# Side-chain replacements in an antibody Fv directed at a fungal CoA-binding domain

The target was a CoA-binding domain-containing protein from Pezizomycotina, possibly a single domain of the full protein: METAIRTFFANPRFAVVGASSDTAKYGYKVFAWYLSHGLPVTGINPKTPTILEQQTVPGLDSLEAPSETSVSIITPPAITLKTVERAKELGIKVVWCQPGSENEEVLQFAKNNGITCIANGACVLVDGENGLKLAGRDWKL

The starting binder was an antibody Fv: VH: QVQLVQSGAEVKKPGASVKVSCKASGYTFTKHYLSWVRQAPGQGLEWMGWIDPEDDWSNYAQKLQGRVTMTTDTSTSTAYMELRSLRSDDTAVYYCARHSEDEPDAFDLWGRGTLVTVSS VL: DIQMTQSPSSVSASVGDRVTITCRASQGKPFPLAWYQQKPGKAPKLLIYAASTLQSGVPSRFSGSGSGTDFTLTISSLQPEDFATYYCQQSIYSLSTFGGGTKVEIK

Binder residues carry the prefix H: (heavy chain) or L: (light chain), target residues carry none, and numbering is sequential along each chain. All structures and binding effects described here were computed, and none was measured.

The site comprised a stretch from Asp22 to Lys29, loops at Ile74–Pro76 and Gln98–Ser101, and a segment from Gly121 to Asp127. In the starting model, H:Asp52 and H:Glu54 formed salt bridges with Lys25, while H:Tyr33, H:Pro104, H:Asp105 and L:Tyr93 surrounded Tyr26. H:Trp57 lay against Ile74–Pro76, and CDR-L1 met the helical residues Val126 and Asp127.

## CDR-L1 and the margins of the interface

The model indicated that L:Lys29→Arg/L:Pro30→Asn/L:Thr53→Ser strengthened the interface. In CDR-L1, arginine kept the salt bridge to Asp127 but gave up the lysine's packing on Val126, and asparagine only grazed Val126, where proline had rested. Position 53, in CDR-L2, had no persistent contact in either form. Elsewhere, the backbone of H:Glu101 gained a hydrogen bond to Lys29, and L:Tyr93 lost contact with Cys123. A guanidinium group can engage a carboxylate through two hydrogen bonds, which may have helped, although no replacement was tested alone. All three were carried forward.

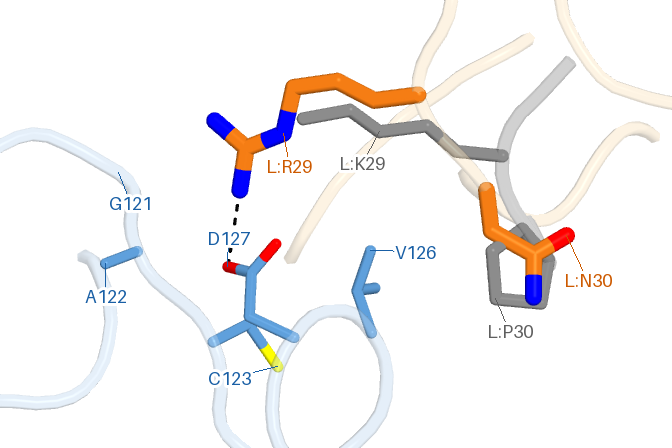
L:Lys29→Arg and L:Pro30→Asn near Val126 and Asp127, with old side chains in gray, new ones in orange and target residues in blue. These views use one predicted model apiece and draw its polar contacts as dashes; the text counts only contacts that most of the models share.

With H:Thr30→Ile/H:Ser100→Arg/L:Ser94→Asn in place, predicted binding was weaker than for the best design so far. H:Ile30 retained the hydrogen bond to Lys25, which came from the backbone, and H:Arg100 remained as marginal to Ala24 as serine had been. L:Asn94 packed against Pro99, and L:Tyr93 regained Cys123, but the bond from H:Glu101 to Lys29 disappeared. The added packing brought no net benefit, and the set was discarded without the loss being traceable to one member.

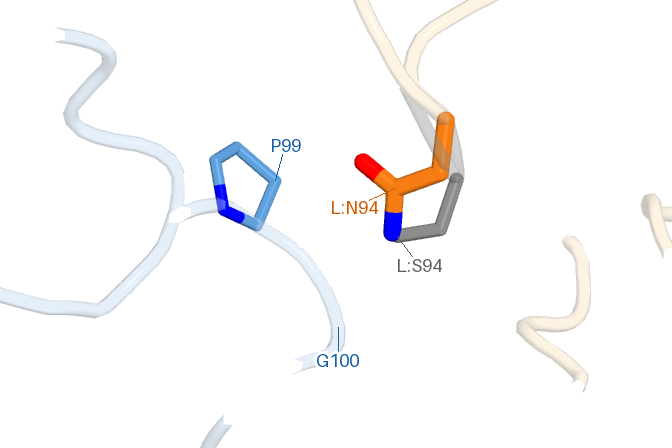
L:Ser94→Asn beside Pro99 and Gly100.

After H:Ser100→Thr alone, the binder showed a loss in computed affinity. Like serine, threonine scarcely reached Ala24. The backbone hydrogen bond to Lys29 passed from H:Glu101 to H:Asp102, and H:Trp57 and H:Asn59 gained contacts with Ser101 and Gly100, respectively. These indirect changes suggested that even an extra methyl group here could reshape CDR-H3. Serine was retained.

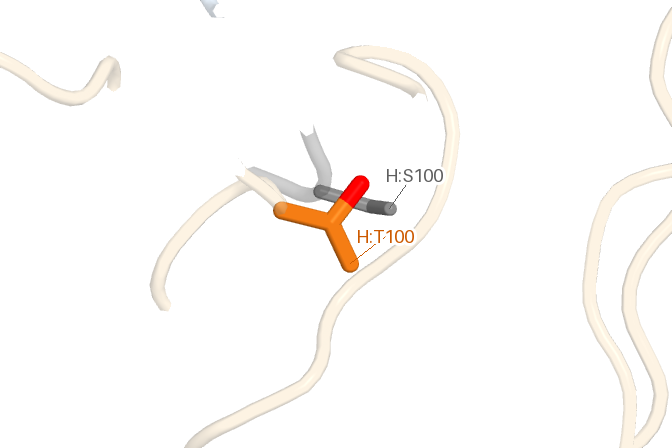
H:Ser100→Thr, with no target residue near enough to be drawn.

## The heavy chain opposite Asp22–Lys29

Under H:Lys31→Gln/H:Glu101→His/L:Asn30→Ile, modelled binding was far worse. No reliable placement on the target emerged, so the new contacts were unknown. Previously, H:Lys31 had lain against Asp22, while H:Glu101 had packed on Thr23 and Ala24 and hydrogen-bonded to Thr23 and Lys29. L:Asn30 had only brushed Val126. Removing two charged interface residues at once was a plausible cause, though their shares could not be separated. The set was dropped.

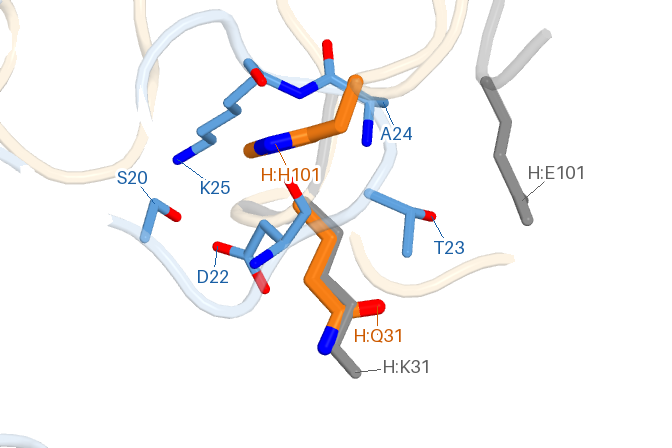
H:Glu101→His and H:Lys31→Gln near Asp22, Thr23, Ala24 and Lys25, with the variant laid onto the earlier design's pose.

According to the model, H:Asp52→Lys weakened the interface. This CDR-H2 aspartate had formed a salt bridge with Lys25, and the replacement put two positive charges close together. The binder shifted, and H:Thr30, H:Lys31 and H:His32 lost their contacts with Lys25, Asp22 and Ala24, respectively. New contacts with Pro99, Tyr26 and Thr23 did not compensate. Charge repulsion was the likely explanation, and aspartate was kept.

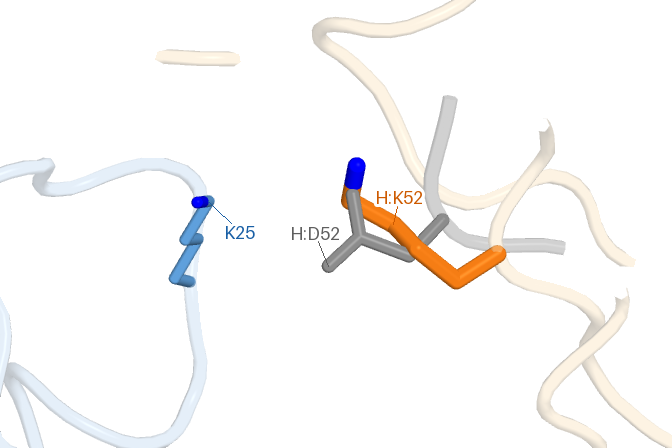
H:Asp52→Lys next to Lys25.

With H:Lys31→Tyr, binding was expected to be weaker than for the best design so far. Tyrosine packed against Asp22 as lysine had, and L:Tyr93 gained a contact with Ala122. Since the packing survived, the loss probably reflected removal of a positive charge beside the aspartate, in line with the earlier design that included neutral glutamine here. Lysine stayed.

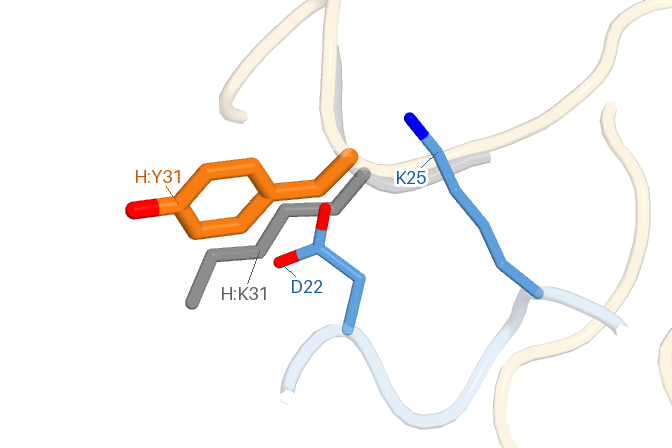
H:Lys31→Tyr near Asp22 and Lys25.

After H:Glu54→Lys/H:Ser100→Lys/H:Pro104→Tyr, predicted affinity fell sharply, and the model could not settle on a binding arrangement. H:Glu54 had paired with Lys25, despite lying near the like-charged Asp22. H:Pro104 had fitted against Ala24, Tyr26 and Lys29, whereas H:Ser100 had been peripheral. Charge reversal beside Lys25, a bulky ring in place of proline and disturbance of CDR-H3 could each have contributed. None of the three was adopted.

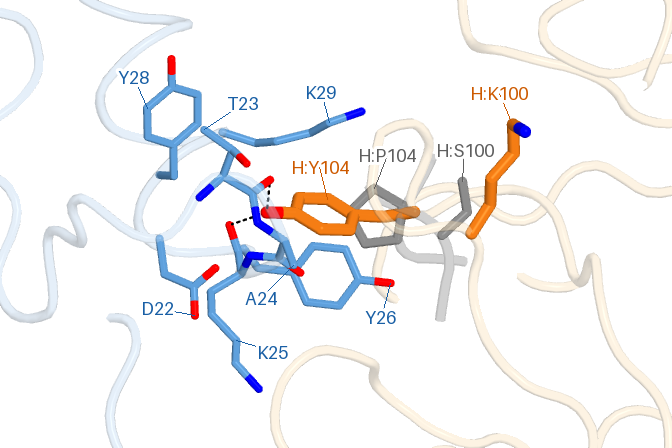
H:Pro104→Tyr and H:Ser100→Lys beside the target stretch from Asp22 to Lys29.

## The surfaces around Tyr26 and Asp127

Under H:Asp105→Tyr/L:Ile92→Val/L:Tyr93→Trp, computed binding was worse. H:Tyr105 still packed against Tyr26 but lacked the aspartate's hydrogen bond to it. The shorter L:Val92 made no lasting contact, where isoleucine had reached Pro99. L:Tyr93 had lain against Tyr26 and Pro99, with a backbone hydrogen bond to Tyr26. Tryptophan instead lay against Asn120 and Gly121 and bonded to the Asn120 backbone. Together the replacements appeared to loosen the hold on Tyr26, and they were set aside.

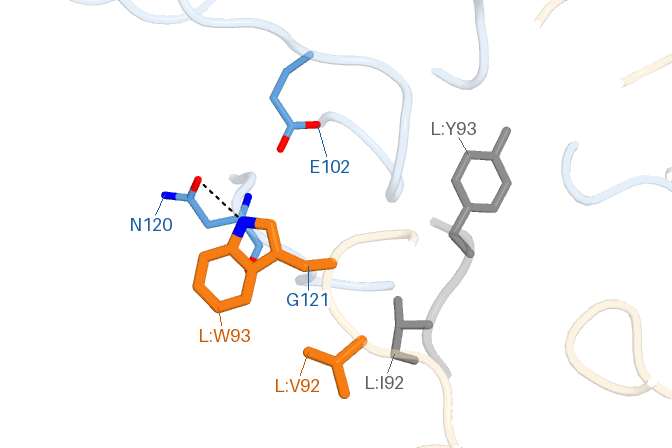
L:Tyr93→Trp and L:Ile92→Val near Glu102, Asn120 and Gly121, with the old binder laid onto the new pose.

The model predicted that L:Arg29→Tyr greatly weakened the interface. The salt bridge with Asp127 vanished, and tyrosine found no stable contact in its place. Both lysine and arginine had formed this bridge, so the single replacement pointed to positive charge as the important property at this position. Arginine was retained.

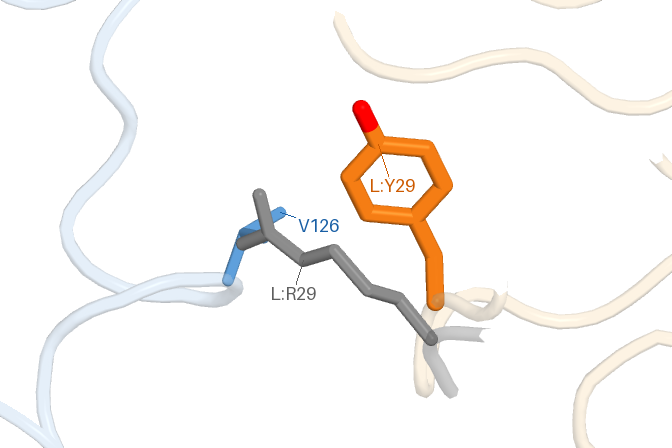
L:Arg29→Tyr near Val126, with the old binder laid onto the new pose.

With H:Asp102→Glu in place, modelled binding was about the same as for the best design so far. This CDR-H3 aspartate had only skirted Lys29, and the longer glutamate made no consistent contact. There was apparently little interaction to lose, and the replacement was not carried forward.

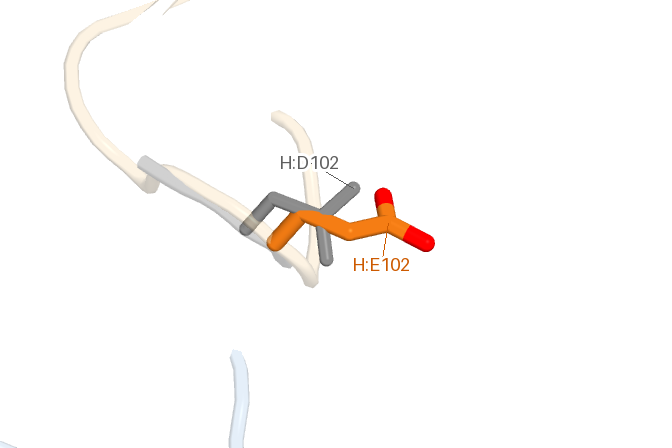
H:Asp102→Glu, with no target residue within drawing range.

After L:Tyr93→Met, the binder gained in predicted affinity. Methionine preserved the backbone hydrogen bond to Tyr26 and the packing on Tyr26 and Pro99, and it also reached Gln98. Its neighbours made new contacts: L:Ile92 packed against Cys123, and L:Ser94 bonded to the Gly100 backbone. A flexible, unbranched hydrophobic chain may have fitted this space better than an aromatic ring, consistent with tryptophan having lain elsewhere. The bond from H:Glu101 to Lys29 was lost, so that bond alone did not account for the outcomes. Methionine was carried forward.

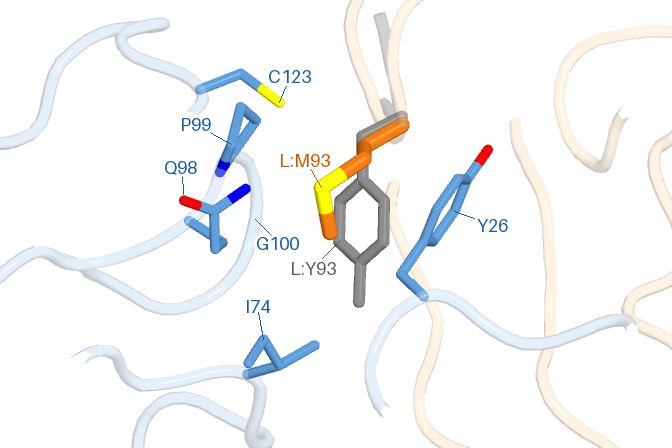
L:Tyr93→Met among Tyr26, Ile74, Gln98, Pro99, Gly100 and Cys123.

## Loop positions around Ala24, Lys29 and Val126

Under H:Asp102→Lys/L:Ser91→Gly, predicted binding was essentially unaffected. Lysine, like aspartate, hardly touched Lys29, and position 91 of CDR-L3 had no regular contact before or after. The hydrogen bond from L:Ser94 to Gly100 was lost without evident cost. Unlike the reversal at H:Asp52, this one broke no salt bridge, which probably explained why it was tolerated. Neither replacement was kept.

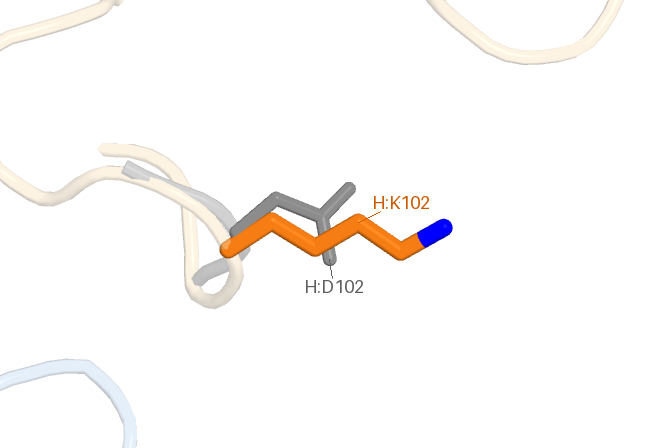
H:Asp102→Lys, with no target residue close enough to appear.

In the model, H:His32→Arg/L:Phe31→Ile strengthened the interface. Histidine had packed against Ala24, whereas arginine only grazed Ala24 and Lys25. Likewise, isoleucine made slighter contact with Val126 than phenylalanine had, and H:Lys31 lost its packing on Asp22. The contacts therefore did not explain the gain, and neither replacement could be credited separately. Both were carried forward.

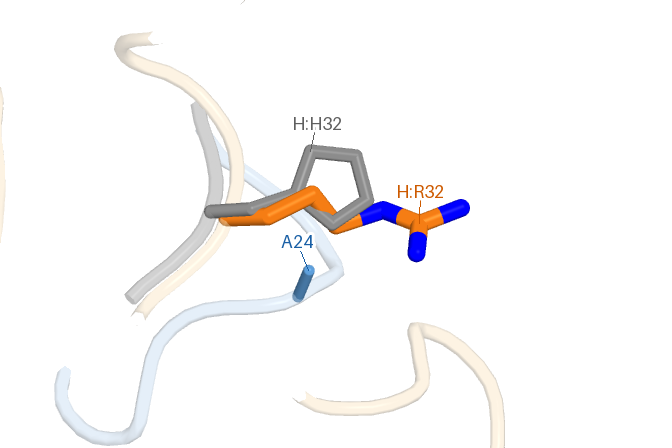
H:His32→Arg next to Ala24.

With H:Pro104→Val/L:Ser91→Gly in place, computed binding roughly matched that of the best design so far. Valine packed against Tyr26 and Lys29 just as proline had, and position 91 again stayed clear of the target. H:Glu101 gained packing on Thr23, while L:Ile92 lost Cys123 and Val126. A compact hydrophobic side chain seemed sufficient at position 104, but the pair offered no advantage and was not adopted.

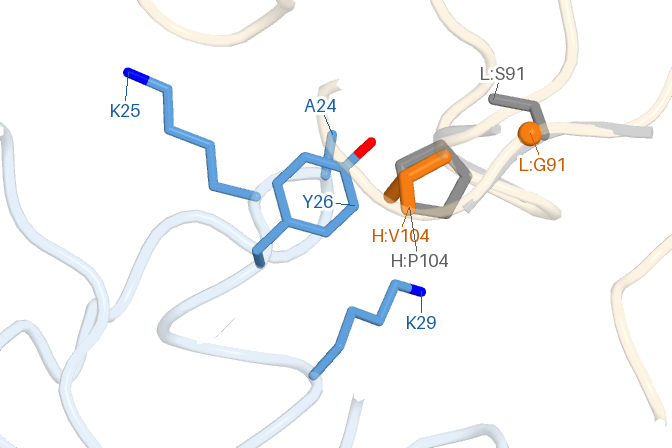
H:Pro104→Val and L:Ser91→Gly, shown with Ala24, Lys25, Tyr26 and Lys29.

## The complete interface

The best design overall carried H:His32→Arg/L:Lys29→Arg/L:Pro30→Asn/L:Phe31→Ile/L:Thr53→Ser/L:Tyr93→Met and was predicted to bind far better than the starting Fv.

Its sequence was: VH: QVQLVQSGAEVKKPGASVKVSCKASGYTFTKRYLSWVRQAPGQGLEWMGWIDPEDDWSNYAQKLQGRVTMTTDTSTSTAYMELRSLRSDDTAVYYCARHSEDEPDAFDLWGRGTLVTVSS VL: DIQMTQSPSSVSASVGDRVTITCRASQGRNIPLAWYQQKPGKAPKLLIYAASSLQSGVPSRFSGSGSGTDFTLTISSLQPEDFATYYCQQSIMSLSTFGGGTKVEIK

In its confidently modelled complex, H:Lys31 formed a salt bridge with Asp22, and H:Glu101 hydrogen-bonded to Thr23 and again to Lys29. L:Arg29 paired with Asp127, packed against Val126 and bonded to the Gly121 backbone.

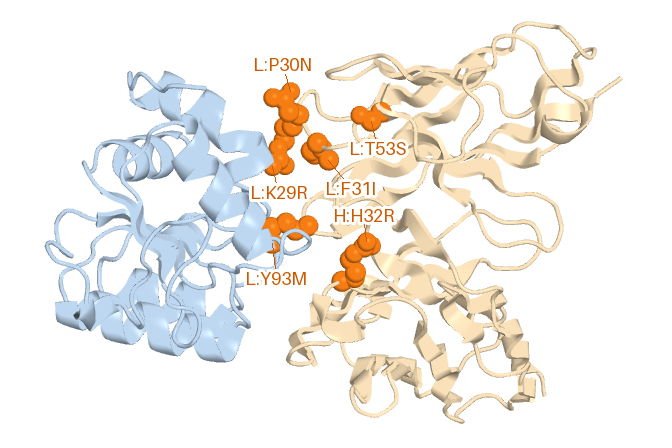
The final complex, with the target in pale blue, the binder in pale orange and side chains that differ from the start as orange spheres.

Overall, the predictions favored complementary charges at three points: acidic H:Asp52 and H:Glu54 facing Lys25, basic H:Lys31 facing Asp22, and basic L:Arg29 facing Asp127. Around Tyr26, they favored flexible methionine at L:93, compact proline or valine at H:104, and a hydrogen-bonding aspartate at H:105, although the last was changed only in combination. H:Tyr33 on Lys25 and Tyr26, and H:Trp57 on Ile74–Pro76, supplied aromatic packing but were never varied.

The predictions argued against reversing the charge opposite Lys25, removing the positive charges opposite Asp22 and Asp127, and enlarging H:Ser100. Designs with bulkier aromatics near Tyr26 also fared worse, though always alongside other replacements. H:102 and L:91 tolerated the changes tried but offered no predicted gain.